Biochemist: This site on a DUF2187 domain-containing protein presents a loop phenylalanine amid glycines, serines and charged residues. How does an antibody Fv cover a greasy ring while satisfying its polar neighbours?

The target: MKIIKLYADEHGVFSVGESVGFSSRIVFEINEYDEFYEVRYSNSKLVSHINKTYVFRVDLMEED

The starting heavy (HC) and light (LC) variable domains: VH: QVQLKESGPGLVAPSQSLSITCTVSGFPLASYIVHWVRQPPGKGLEWLGVIDTFGGKYYNSALMSRVSISKDNSKSQVFLKMKSLQTDDTAMYYCARFSHSPGSRAKGIDYWGQGTSVTVSS VL: QAVVTQESALTTSPGETVTLTCRSSTGAITADNFPNWVQEKPDHLFTGLIGGTTNRFPGVPARFSGSLIGDKAALTITGAQTEDEAIYFCALPNDDVMVFGGGTKLTVL

Structural biologist: Initially, HC His35, Trp47, Val50, Tyr58, Phe98 and Lys107, with LC Pro93, surround target Phe22. Numbering runs sequentially along each chain. Every complex here is modelled and every binding outcome is predicted from those models, rather than measured.

Biochemist: What happens with HC I33H plus LC D95I and D96E?

Structural biologist: They give a predicted loss against the start. HC Ile33 originally touches target Gly21, and both LC aspartates form salt bridges with target Arg25. Removing one negative charge may hurt, but the variant cannot be placed reliably.

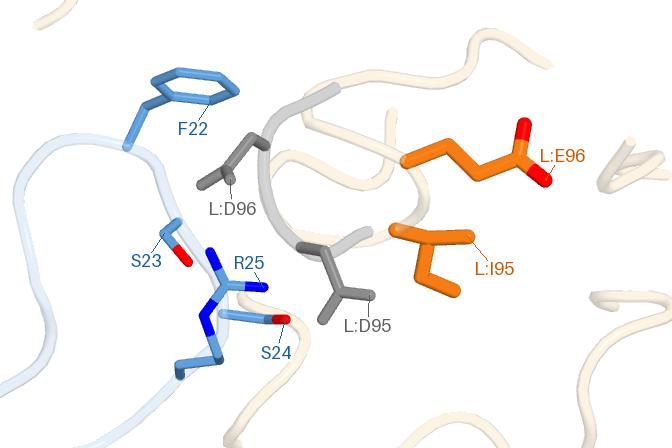
LC D95I and D96E overlaid on the earlier pose near target Arg25, with old side chains gray, new ones orange and target residues blue. In every panel, a dashed line is a polar contact in that particular model; the text goes by what most predictions agree on, which may be fewer bonds.

Biochemist: And HC I33Q, V50L and R105L?

Structural biologist: The calculation disfavors them. Beforehand, HC Ile33 and Val50 rest against target Gly21 and Phe22, while HC Arg105 grazes target Gly17 and Ile26. The new geometry is too uncertain to suggest a cause.

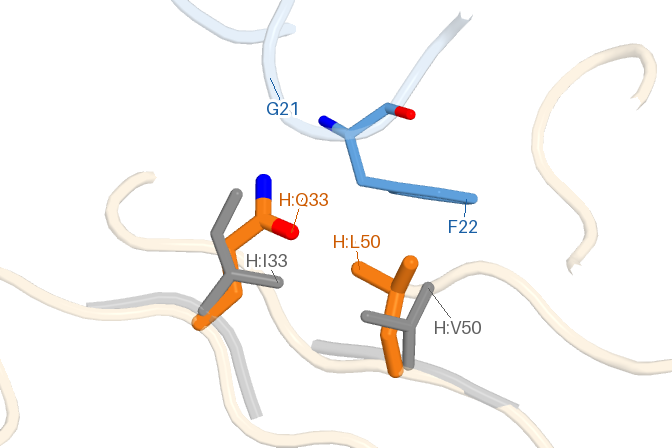
HC I33Q and V50L overlaid on the earlier pose beside target Gly21 and Phe22.

Biochemist: What about HC K107I alone?

Structural biologist: That is a predicted loss. The lysine hydrogen-bonds to target Ser19 and the backbone of Gly21 and Ser23. Isoleucine's side chain cannot, a likely explanation, although its placement is unresolved.

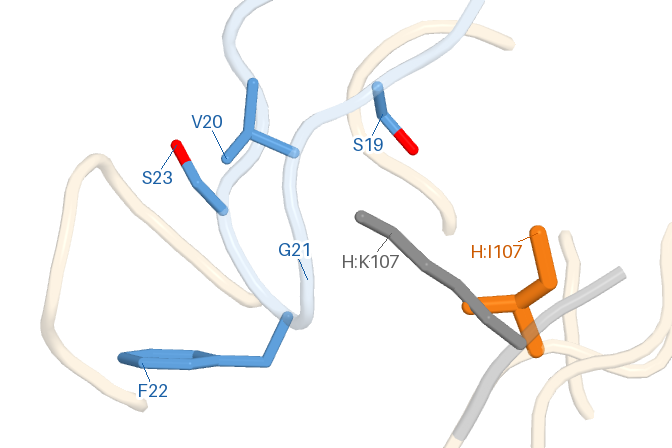
HC K107I overlaid on the earlier pose along target Ser19 to Ser23.

Biochemist: How does HC D52Q fare?

Structural biologist: Predicted binding is essentially unchanged, so the start remains the running best. The aspartate only brushes target His11, and no dependable pose shows what glutamine does.

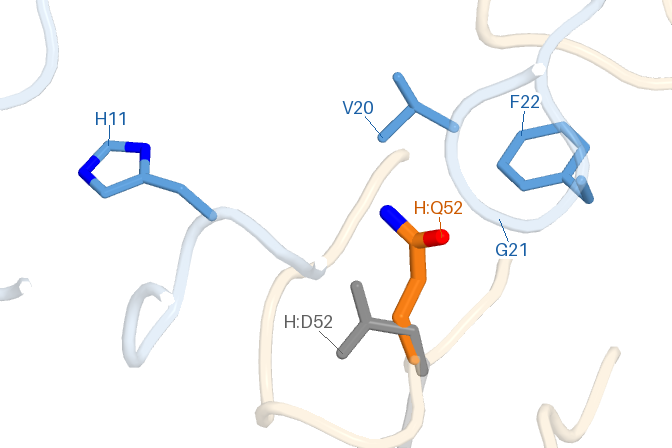
HC D52Q near target His11 and Phe22.

Biochemist: And LC D32G?

Structural biologist: It is disfavored by the calculation. The aspartate lies against target Ile26. Glycine presumably gives up that contact and may loosen the loop, though the new complex is uncertain.

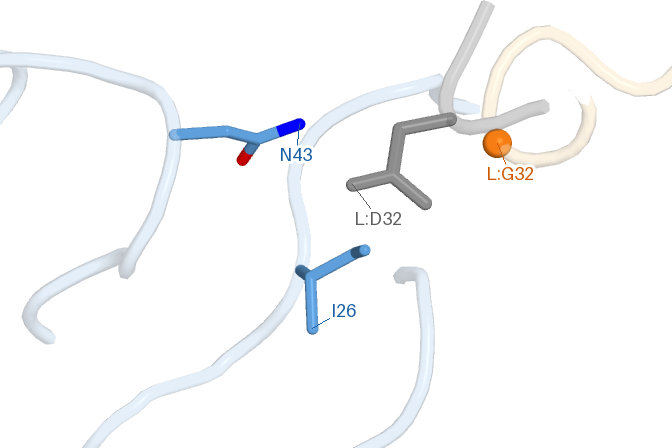
LC D32G near target Ile26 and Asn43.

Biochemist: What do HC D52E, F54L and P102E do?

Structural biologist: They bring a large predicted gain and become the running best. In CDR-H2, HC Glu52, one carbon longer than aspartate, reaches target Phe22 and hydrogen-bonds to its backbone. HC Leu54 keeps the backbone bond to target Glu10 and contact with Gly12 and Phe56, but drops Val13. HC Glu102 just grazes target Lys5.

HC Ile33 and LC Met98 also close around target Phe22, while LC Asp95 loses a bond to target Ser23. Better enclosure of the ring plausibly helps, but no edit earns the credit alone.

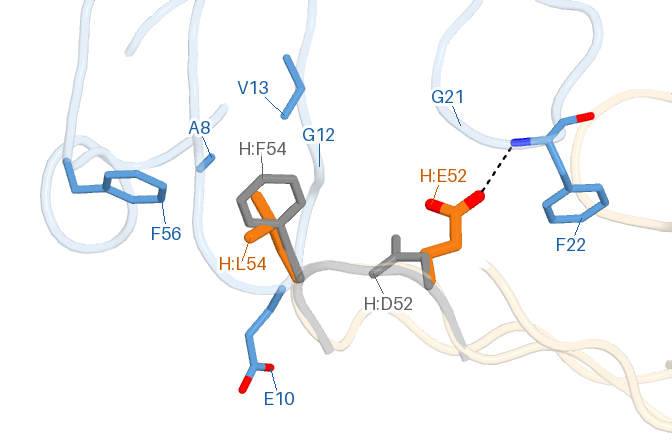
HC F54L and D52E with target Glu10, Gly12, Phe22 and Phe56.

Biochemist: On that design, what about HC S31D and I33H?

Structural biologist: The calculation favors the pair, and both carry forward. HC Asp31 makes no lasting contact, and HC His33 touches target Gly21 and Phe22 as isoleucine does. The benefit may be indirect: target Ser24 gains contact with LC Pro93 and a backbone bond with LC Asp95.

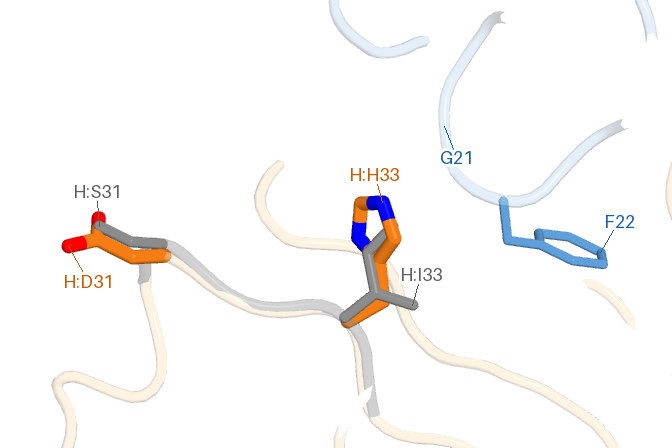
HC I33H and S31D with target Gly21 and Phe22.

Biochemist: And HC F98G?

Structural biologist: A predicted loss follows. Glycine surrenders this CDR-H3 contact with target Phe22, and HC His33 loses the ring too. New contacts with target Val13 and Ser19 apparently cannot replace a pocket wall.

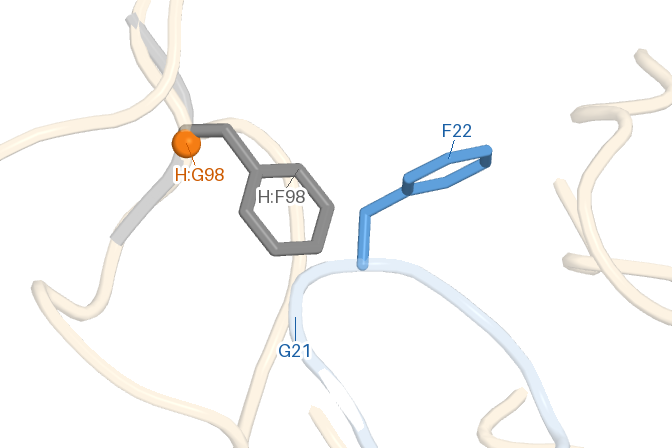
HC F98G beside target Gly21 and Phe22.

Biochemist: Suppose HC H35M comes with LC F34R and D95Q?

Structural biologist: That design is strongly disfavored by the calculation. In the running best, HC His35 meets target Phe22, LC Phe34 covers target Ser19, Ser24 and Ile26, and LC Asp95 pairs with target Arg25. Packing and charge pairing could both suffer, but there is no trustworthy pose to check.

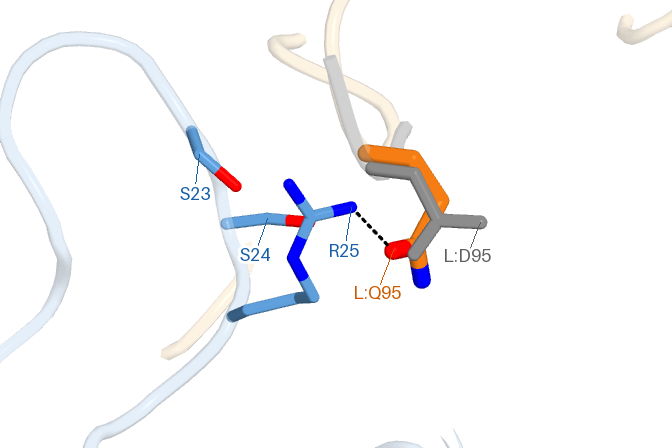
LC D95Q beside target Ser23, Ser24 and Arg25.

Biochemist: What of HC K57A and H100Q with LC D96Y?

Structural biologist: The predicted loss is large. HC position 57 has no stable contact either way, and HC Gln100 gains a hydrogen bond to target Ser19. LC Tyr96 trades a salt bridge with target Arg25 for a hydrogen bond and packing, while LC position 96, LC Met98 and HC Lys107 stop packing against target Phe22. Those sacrifices may outweigh the new bonds.

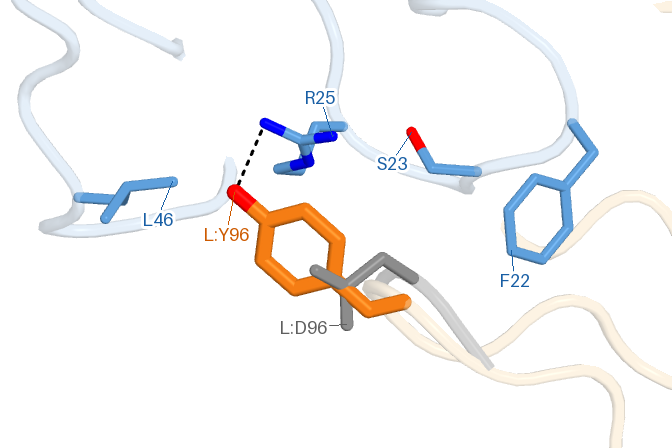
LC D96Y near target Phe22, Arg25 and Leu46.

Biochemist: And HC E52L with LC D32P and F34L?

Structural biologist: The calculation strongly disfavors them. Leucine cannot reproduce HC Glu52's hydrogen bond to target Phe22, and both CDR-L1 edits alter residues touching target Ile26. Either could matter, but the new arrangement is unresolved.

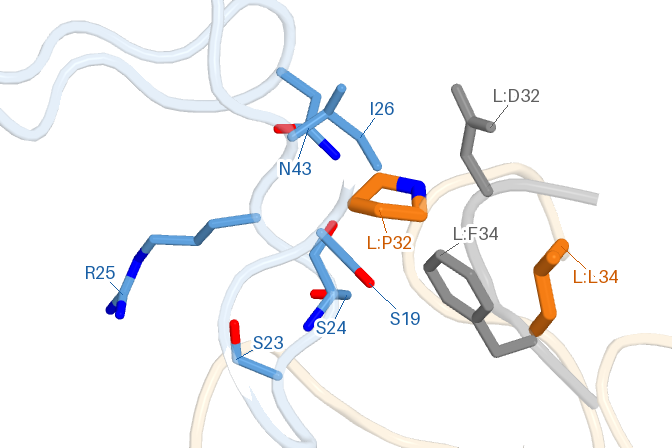
LC D32P and F34L overlaid on the earlier pose near target Ser19, Ser24 and Ile26.

Biochemist: How about HC F98I?

Structural biologist: It produces a large predicted loss. Like glycine, isoleucine fails to hold target Phe22, and contacts elsewhere with target Glu18 and Ser24 disappear. Hydrophobicity alone seems insufficient; the aromatic ring's reach and flat shape probably matter.

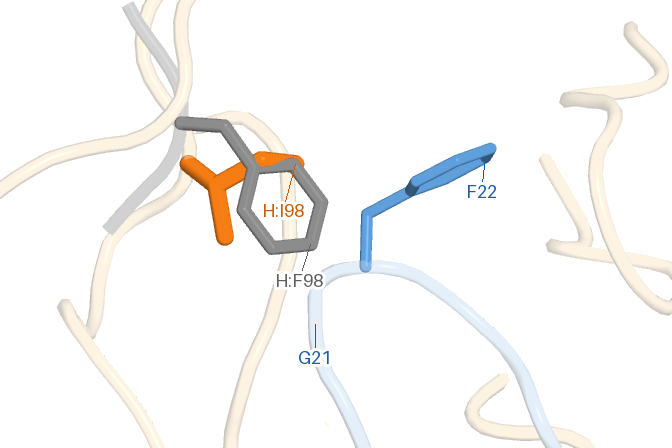
HC F98I beside target Gly21 and Phe22.

Biochemist: What comes of HC L54R with LC D32P and P93S?

Structural biologist: A large predicted loss. HC Arg54 gains a salt bridge to target Asp9, LC Pro32 touches target Ser24 and Ile26, and LC Ser93 replaces proline's packing with hydrogen bonds to the target backbone. However, HC His33 leaves target Phe22, and HC Glu102 loses the salt bridge to target Lys5 that it makes in the running best. The added polar contacts may not repay these costs.

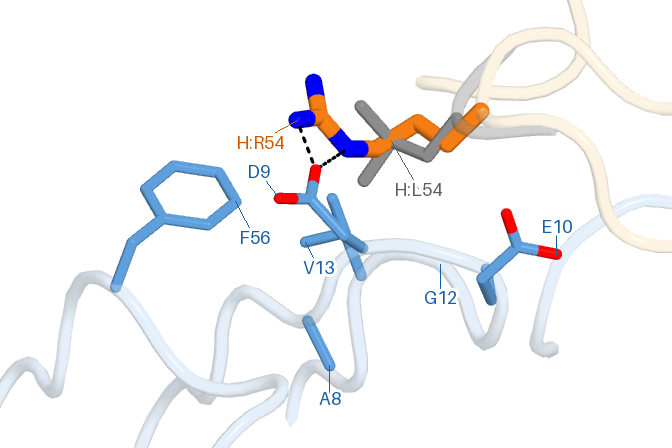
HC L54R near target Asp9, Glu10 and Phe56.

Biochemist: And the reversion HC H33I, together with LC D32N?

Structural biologist: This pair is disfavored by the calculation. Both positions keep their partners, so local contacts do not explain it. Elsewhere, hydrogen bonds to the backbone of target Gly17 and Phe22 vanish.

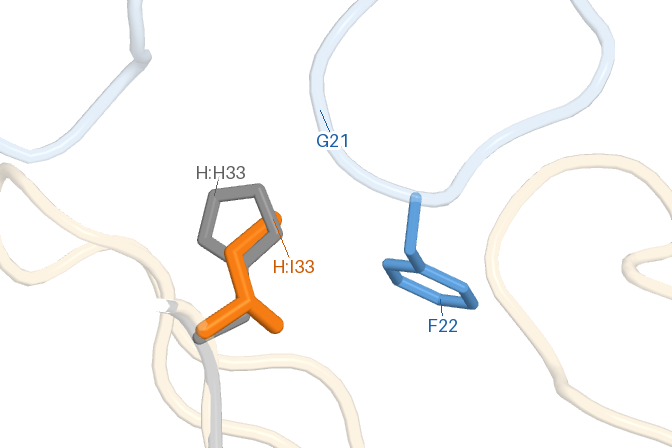
HC H33I beside target Gly21 and Phe22.

Biochemist: What does LC D32N do alone?

Structural biologist: It also gives a predicted loss, so the previous design cannot establish the value of HC His33. Asparagine still touches target Ile26, but contacts elsewhere with target Gly17 and Ser24 slip. Since asparagine resembles aspartate in size, the charge may matter.

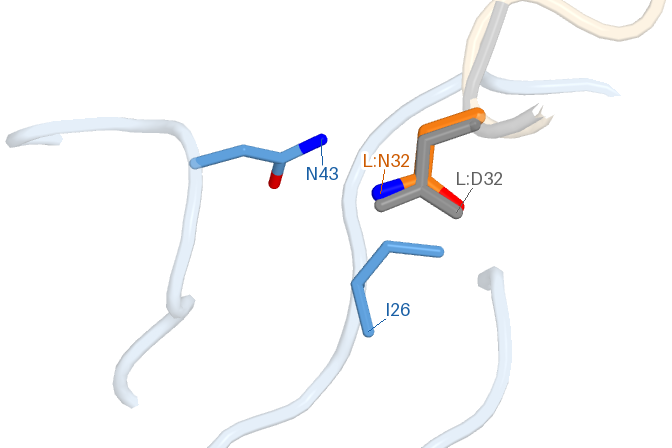
LC D32N near target Ile26 and Asn43.

Biochemist: And HC L54I, G56A and E102G?

Structural biologist: The calculation disfavors them heavily. HC Ile54 keeps leucine's contacts and adds target Asp9. HC Ala56 touches target His11 but forfeits a backbone bond with target Glu10, and HC Gly102 abandons the salt bridge to target Lys5. These missing links, along with other lost CDR-H3 hydrogen bonds, are plausible causes.

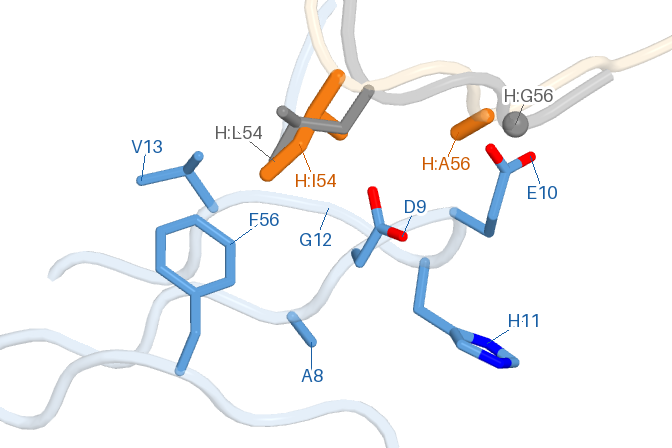
HC L54I and G56A near target Asp9, Glu10 and His11.

Biochemist: How does HC Y58R do?

Structural biologist: It shows a predicted loss. Arginine still meets target Phe22, but HC Lys107 no longer packs there, and LC Pro93 leaves target Ser24. Tyrosine may make a better pocket wall than a flexible, charged chain.

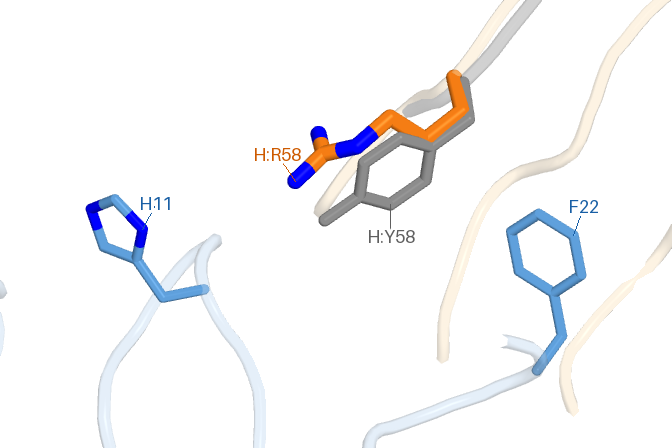
HC Y58R near target His11 and Phe22.

Biochemist: And LC V97M?

Structural biologist: That is a predicted gain, and it joins the running best. Both side chains only skim target Phe22 from CDR-L3, and some contacts elsewhere with target Phe22 and Ser24 disappear. The contacts do not explain this improvement.

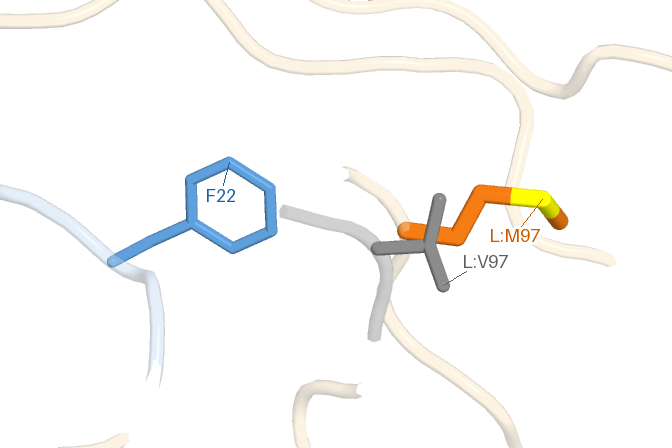
LC V97M near target Phe22.

Biochemist: Which design is best overall?

Structural biologist: The one carrying HC S31D, I33H, D52E, F54L and P102E with LC V97M, a large predicted gain over the start with a confidently modelled interface.

Its sequence: VH: QVQLKESGPGLVAPSQSLSITCTVSGFPLADYHVHWVRQPPGKGLEWLGVIETLGGKYYNSALMSRVSISKDNSKSQVFLKMKSLQTDDTAMYYCARFSHSEGSRAKGIDYWGQGTSVTVSS VL: QAVVTQESALTTSPGETVTLTCRSSTGAITADNFPNWVQEKPDHLFTGLIGGTTNRFPGVPARFSGSLIGDKAALTITGAQTEDEAIYFCALPNDDMMVFGGGTKLTVL

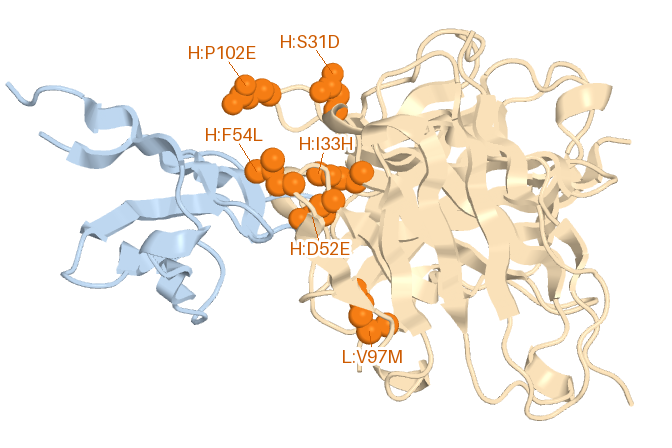
The final complex, with target pale blue, binder pale orange and side chains differing from the start as orange spheres.

Biochemist: So what does this target want from a binder?

Structural biologist: The predictions favor an aromatic-rich pocket for target Phe22, with HC Phe98 and Tyr58 supported by HC His33, His35, Trp47 and Val50 and LC Pro93 and Met98. Around it, they favor HC Lys107 donating hydrogen bonds to the target loop and LC Asp32 beside target Ile26.

Combined edits, which are weaker evidence, point to HC Glu52 reaching the target backbone, HC Leu54 and Gly56 alongside target Glu10, LC Phe34 covering the target serines, and acids at HC 102 and LC 96 facing target Lys5 and Arg25. The predictions argue against replacing the pocket's aromatic rings, neutralizing those charges, or trading close packing for extra hydrogen bonds.